Designing a minibinder against Rhodothermus Csm2

The target is the CRISPR system Cms protein Csm2 from Rhodothermus, possibly just one domain of it. Its site is a helical surface where nonpolar and aromatic side chains lie among positively charged ones. The binder has 63 residues and faces this site with two helices and a loop. All structures and binding outcomes here come from computation, not measurement.

Target sequence: MNIPGDLAKLKPEEIDSLANEMGRKYAQNVKTAQVRNVFAHINRMRTRMRRGQGIGPEMRRDLVMLKPRLAYAGGRQKEVRPMSDDLRQAVDAVLNSQNFEQALRNFFDLVEAIVAYHKYHGGTDN

Starting binder: SPPPPESRAELRAYLSREFMDWIREELANAIADGDDDEDERDAFDSALSEFQAMMDAFDDELQ

Predicted complex (target, then binder):
Amino acid sequence: MNIPGDLAKLKPEEIDSLANEMGRKYAQNVKTAQVRNVFAHINRMRTRMRRGQGIGPEMRRDLVMLKPRLAYAGGRQKEVRPMSDDLRQAVDAVLNSQNFEQALRNFFDLVEAIVAYHKYHGGTDN
Amino acid sequence: SPPPPESRAELRAYLSREFMDWIREELANAIADGDDDEDERDAFDSALSEFQAMMDAFDDELQ
Repeated sequence: MNIPGDLAKLKPEEIDSLANEMGRKYAQNVKTAQVRNVFAHINRMRTRMRRGQGIGPEMRRDLVMLKPRLAYAGGRQKEVRPMSDDLRQAVDAVLNSQNFEQALRNFFDLVEAIVAYHKYHGGTDN
Repeated sequence: SPPPPESRAELRAYLSREFMDWIREELANAIADGDDDEDERDAFDSALSEFQAMMDAFDDELQ
């Protein structure tokens, strides 16, 4: 499983394949409530982007703040730490992208797909 | 709402304030929920460590 250095370079089928692999990995040890808690803030960011002109310095600031938020979640629960590490790597792949808007859209698509595959692979209560 | 910062120094200051506001709120929520244990301390330590690394990176770029 490899998260590229620039998330904008992922094609839709690659996003799907990566999300499936991540969702399967997380279904083993991460409960549905833990996934929801980690992803709640990301979902609010996505909603703001879709409603308006959320692609700007405000969205970049919120994305940077995801890193300590993810570290918080991983520090609180050891089973969440691999997911925290992977998502922080994905955040860096957006922040370092040559096409921030596309990388951010791919990030949101990836996160949405991870949630779906986590449930698909049996991540109800674990 | 305030305009986005234009420089890395302004962004650093803004992020430091956002982080401190967030971590204070998380601490207050943890106390109110009765989650004052070793796992909660590890969570705060991990968040602080990540934030310190971010600020160090900004400081290097401001040289």

The site centres on the target's V64, M65, P68, A71 and Y72, flanked by R61, K67, R69, G75, R76 and R88. Every replacement is in the binder. Each mutant is built on and compared with the baseline, the best design so far, which is initially the starting binder.

1. Q: Is the L15Y, E40T, E50A mutant predicted to bind more strongly than the baseline? A: No, far more weakly, with no reliable pose. In the baseline, L15 on helix 1 packs against the target's R61, V64 and M65. On helix 2, E40 forms a salt bridge with target R76, and E50 with K67 and R88. Tyrosine may crowd the leucine's space, but the simultaneous loss of both acids obscures the cause.

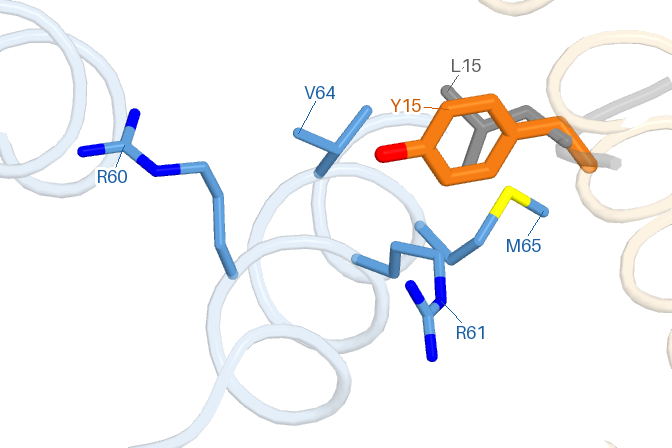
L15Y beside target R60, R61, V64 and M65, with the old side chain gray, the new one orange and target residues blue. Throughout, dashed lines are the polar contacts of just the one model drawn; the text counts only contacts that most of the models share.

2. Q: Predicted gain, loss or no change from P4N, L15F and E50R? A: A large loss, and the placement becomes uncertain. P4, in a loop, has no lasting target contact. Phenylalanine adds bulk at 15, while arginine at 50 brings positive charge toward the target's K67 and R88, where repulsion is plausible.

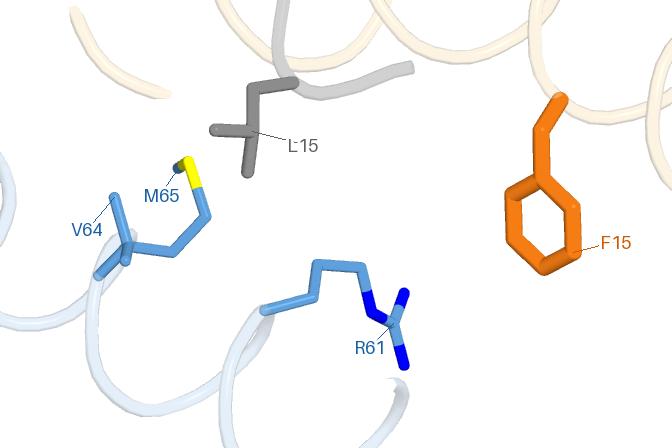
L15F near target R61, V64 and M65, with the mutant overlaid on the baseline pose.

3. Q: What is the expected affinity change for E26R, D39E and E40K? A: A large decrease, without a dependable binding mode. E26 on helix 1 only grazes the target's Y72, and D39 on helix 2 grazes G75 and R76. E40 hydrogen-bonds to Y72 and pairs with R76, so a lysine there could turn attraction into repulsion. Arginine at 26 adds further positive charge.

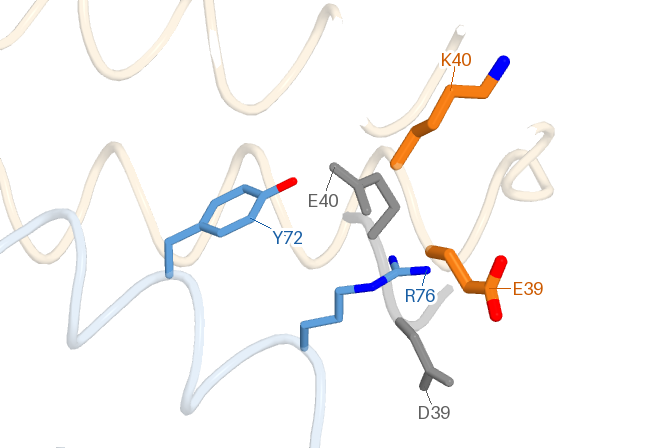
E40K and D39E near target Y72 and R76, overlaid on the baseline pose.

4. Q: In modelled binding, is the Y14E, A47L mutant an improvement or a regression? A: A severe regression, with no clear pose. Y14 on helix 1 rests against the target's R61, and A47 on helix 2 against Y72. Glutamate should suit an arginine neighbour, so the likelier difficulty is fitting leucine where only a methyl group sat.

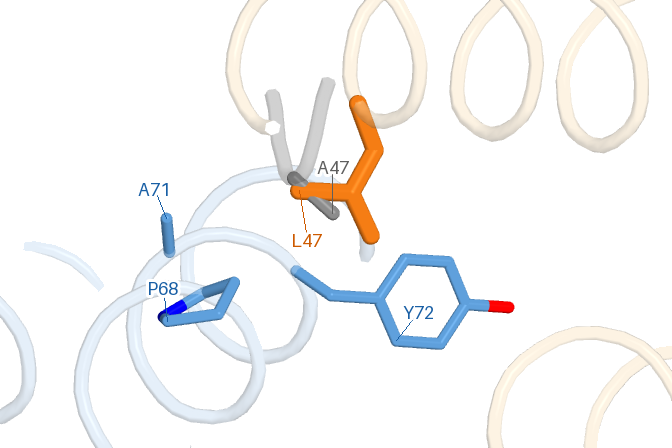
A47L beside target P68, A71 and Y72.

5. Q: Is the L15P, F44K mutant a stronger predicted binder than the baseline? A: No, much weaker, and it cannot be placed confidently. Proline removes the leucine that meets the target's V64 and M65, and tends to disrupt helices. Lysine puts a charge on helix 2 where F44 packs against target Y72. Either could be responsible.

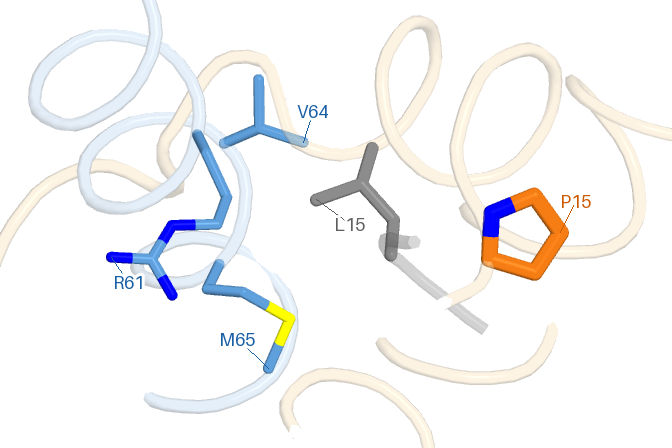
L15P near target R61, V64 and M65, overlaid on the baseline pose.

6. Q: Gain, loss or no change in computed binding from Y14L, D42Y and A47V? A: A large computed loss, leaving the pose unresolved. Leucine replaces the ring beside the target's R61, and tyrosine replaces a helix 2 aspartate that skims target G75. Valine is branched next to the backbone and, like leucine, may need more room than position 47 offers.

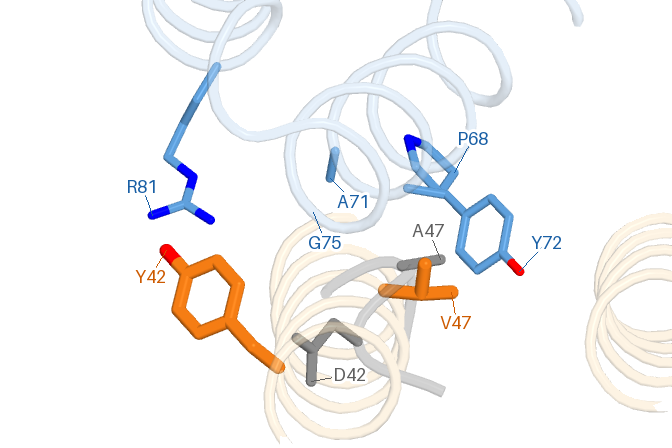
A47V and D42Y with target P68, A71, Y72, G75 and R81.

7. Q: What is the expected affinity change for E40T and A43G? A: An increase, making this the new baseline. T40 hydrogen-bonds to the target's R76, replacing glutamate's salt bridge and its bond to Y72. On helix 2, A43 packs against Y72 and R76, whereas G43 only brushes that area. Smaller residues may let the helix settle better, though the contacts do not establish this. E40T also appears in mutant 1, so it is not harmful in every setting.

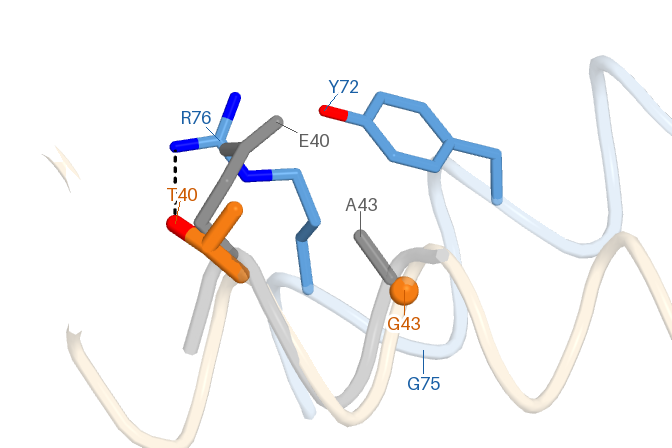
A43G and E40T beside target Y72, G75 and R76.

8. Q: Is the F19R, W22M mutant a predicted improvement or regression over the baseline? A: A major regression, with no trustworthy pose. On helix 1, F19 covers the target's M65 and P68, while W22 spans P68, R69 and Y72. Exchanging both rings for flexible chains, one of them charged, probably dismantles the central nonpolar contact.

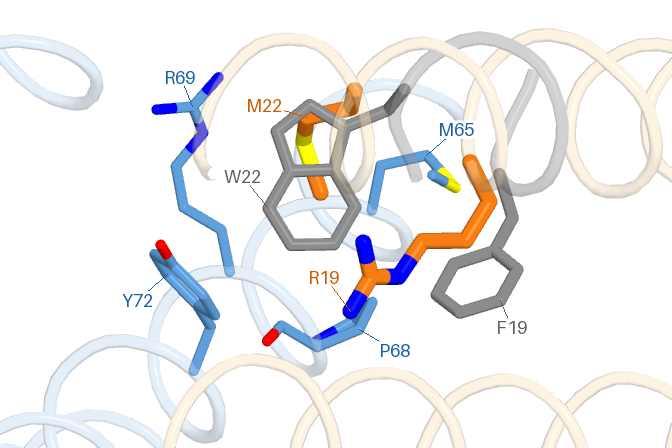
W22M and F19R with target M65, P68, R69 and Y72.

9. Q: Is the L11E, G43N, E50H mutant expected to bind more strongly than the baseline? A: No, far more weakly, and its position is uncertain. L11 on helix 1 touches the target's R61, a reasonable partner for glutamate. Asparagine may crowd the space glycine leaves by target Y72 and R76, and histidine may fit poorly where E50 meets K67, P68 and A71.

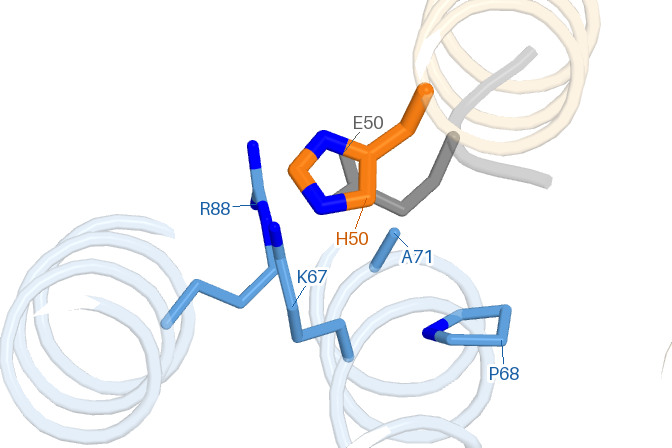
E50H beside target K67, P68, A71 and R88.

10. Q: Predicted gain, loss or no change from L15M and E50R? A: A large loss, without a settled pose. Methionine keeps position 15 nonpolar but changes its shape against the target's V64 and M65. Arginine again faces target K67 and R88. Both E50R mutants fare badly, consistent with repulsion, although both also alter L15.

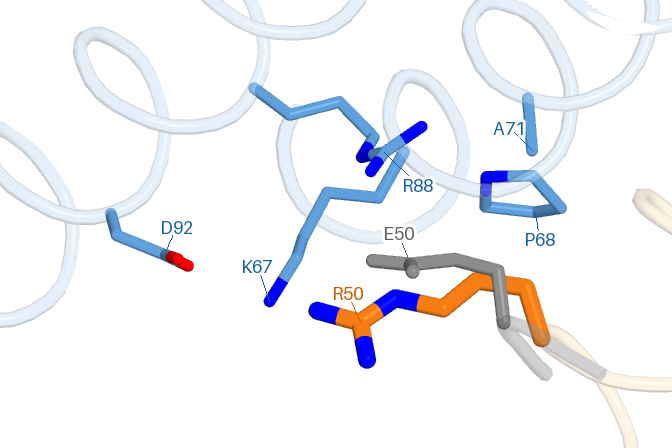
E50R with target K67, P68, A71, R88 and D92.

11. Q: What is the expected affinity change for G43E, A47I and E50Y? A: A steep decrease, with no reliable placement. All three replacements enlarge side chains along the face of helix 2 that lies against the target's P68, A71 and Y72. The added bulk may hold the helix away from the surface.

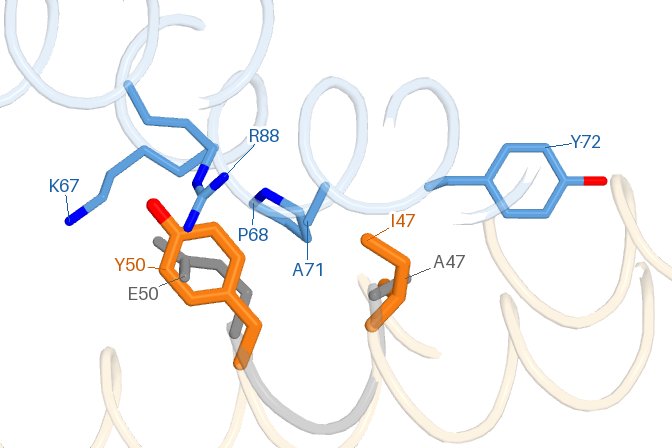
E50Y and A47I near target K67, P68, A71, Y72 and R88, overlaid on the baseline pose.

12. Q: In modelled binding, is the L11E, E26M, M54Y mutant an improvement or a regression? A: An improvement, and all three replacements carry forward. E11 keeps leucine's packing against the target's R61 and adds a salt bridge. M26 packs against target Y72, which glutamate hardly reached. Y54 on helix 2 retains methionine's contact with V64 but not with P68. Elsewhere, binder W22 gains M65, A47 gains P68, E50 packs against R88, and L15 loses M65. Charge pairing and added nonpolar contact may both contribute.

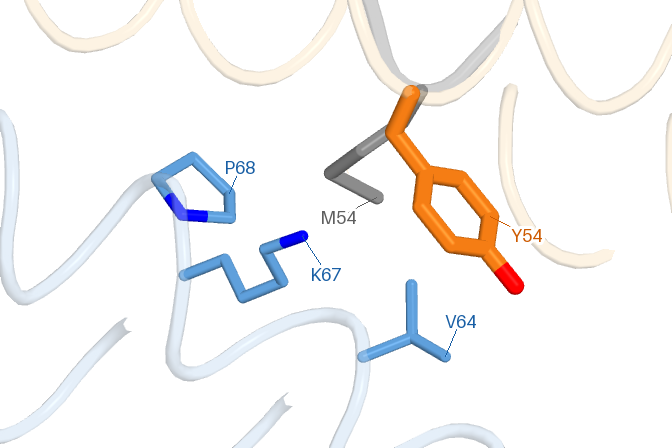
M54Y beside target V64, K67 and P68.

13. Q: Is the E18L, E38A, E50V mutant a stronger predicted binder than the baseline? A: Yes, stronger, and it becomes the baseline. On helix 1, L18 keeps glutamate's contact with the target's M65 and also reaches R61. Position 38 stays out of steady contact. V50 gives up both salt bridges yet still packs against target K67, P68 and A71. Those bridges are therefore dispensable here, and nonpolar coverage may matter more.

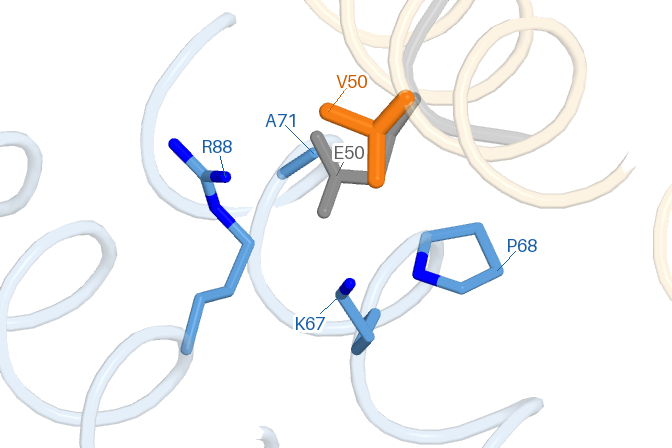
E50V beside target K67, P68, A71 and R88.

14. Q: Gain, loss or no change in computed binding from L15I, G43N and Y54F? A: A large computed loss, with the pose in doubt. Isoleucine shifts the branch point of the side chain meeting the target's R61 and V64, and phenylalanine drops the hydroxyl from the ring beside V64. Asparagine again fills the glycine position near target Y72, so crowding is possible but unproven.

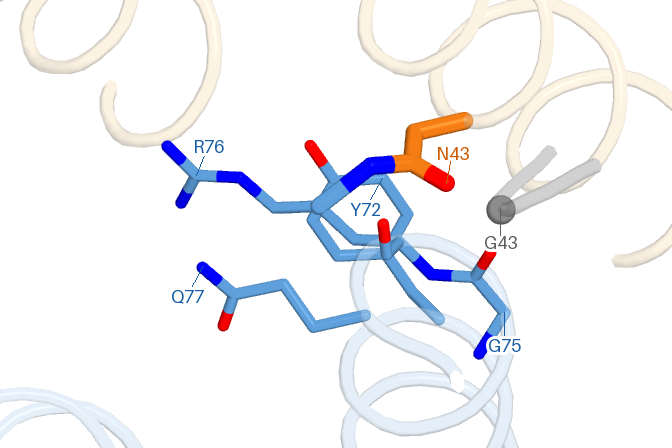
G43N with target Y72, G75, R76 and Q77.

15. Q: What is the expected affinity change for M26R, F44W and A47H? A: A large decrease, and no convincing pose emerges. All three original residues pack against the target's Y72, and A47 also meets P68. A new charge and two bulkier side chains probably overload the space around that tyrosine.

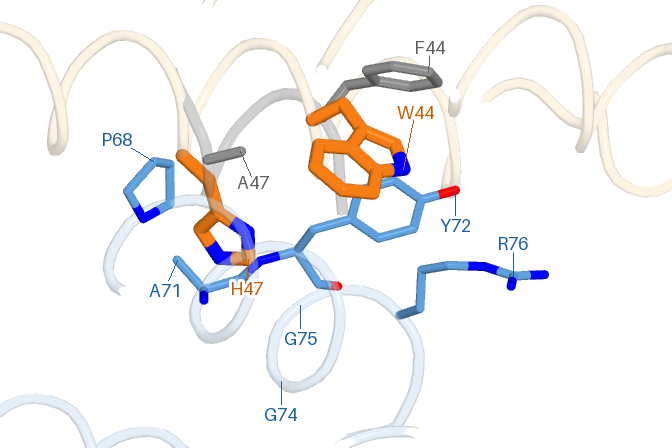
A47H and F44W near target P68, A71, Y72, G75 and R76, overlaid on the baseline pose.

16. Q: Is the L18Y, D39E, D42Y mutant a predicted improvement or regression over the baseline? A: A regression. Y18 keeps contact with the target's M65 and hydrogen-bonds to D62, but loses leucine's contact with R61. E39 packs against target R76 as aspartate does, Y42 sits more fully on G75, and binder F51 gains M65. Leucine may simply fit better at 18, but the contacts do not clearly explain the decline.

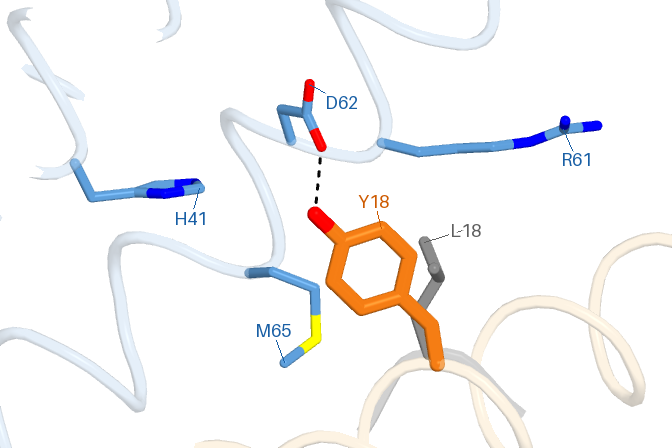
L18Y with target H41, R61, D62 and M65.

17. Q: Is the Y14E, D42R, F44L mutant expected to bind more strongly than the baseline? A: Yes, more strongly, so it takes over as the baseline. E14 packs against the target's R61 as tyrosine does, bringing a complementary charge without a modelled salt bridge. R42 hydrogen-bonds to the backbone of target R76, where aspartate only skims G75. L44 largely withdraws from Y72. The new bond may help, though no replacement is tested alone.

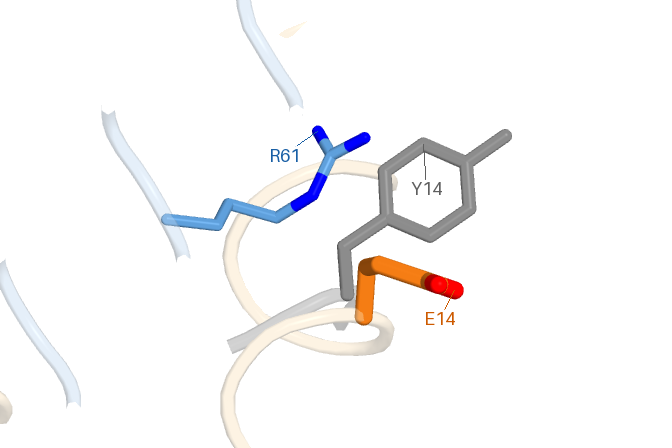
Y14E beside target R61.

18. Q: Predicted gain, loss or no change from R17A and D35E? A: A loss. Position 17 on helix 1 has no steady target contact before or after. In the loop, E35 preserves aspartate's salt bridge with the target's R76 and adds a hydrogen bond to Y72. The contacts do not account for the loss, and neither replacement is kept.

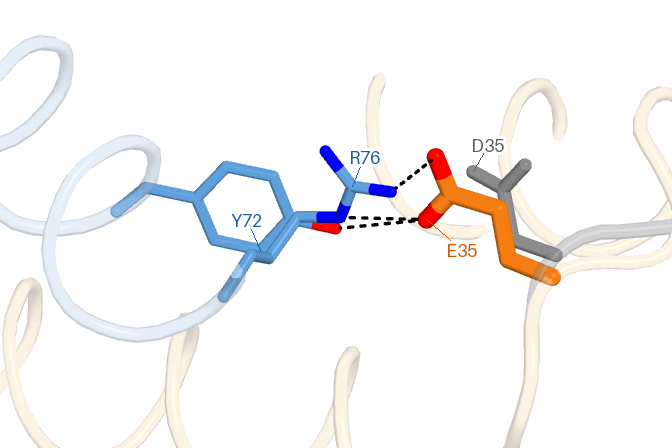
D35E beside target Y72 and R76.

The best design is mutant 17, which combines the replacements from mutants 7, 12, 13 and 17. It is predicted to bind far better than the starting binder, with a confidently modelled interface.

Final binder: SPPPPESRAEERAELSRLFMDWIREMLANAIADGDDDADTRRGLDSALSVFQAYMDAFDDELQ

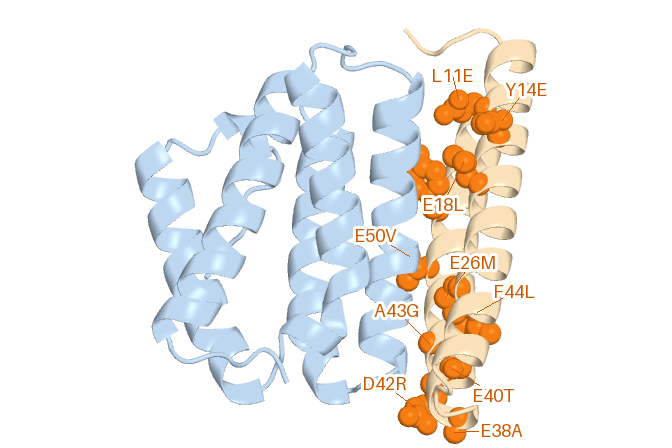
The final complex, with the target pale blue, the binder pale orange and side chains that differ from the start as orange spheres.

For this target, the predictions favor a nonpolar centre with polar partners at its ends. Binder L15, L18, F19, W22 and M26 cover the target's ridge from V64 to Y72, while A47, V50, F51 and Y54 meet it from helix 2. Positions 19 and 22 appear to want aromatic rings, 15 and 18 leucine, 43 and 47 very small residues, and 50 a compact nonpolar one. At one end, glutamates at 11 and 14 suit target R61. At the other, target R76 takes a salt bridge from D35, packing from D39 and a backbone hydrogen bond from R42.

The predictions disfavor added bulk at 43 and 47, replacing L15, removing the central rings, and positive charge at 26, 40 or 50. An extra hydrogen bond does not guarantee a predicted gain. Because every mutant combines replacements, these preferences remain inferences from recurring patterns.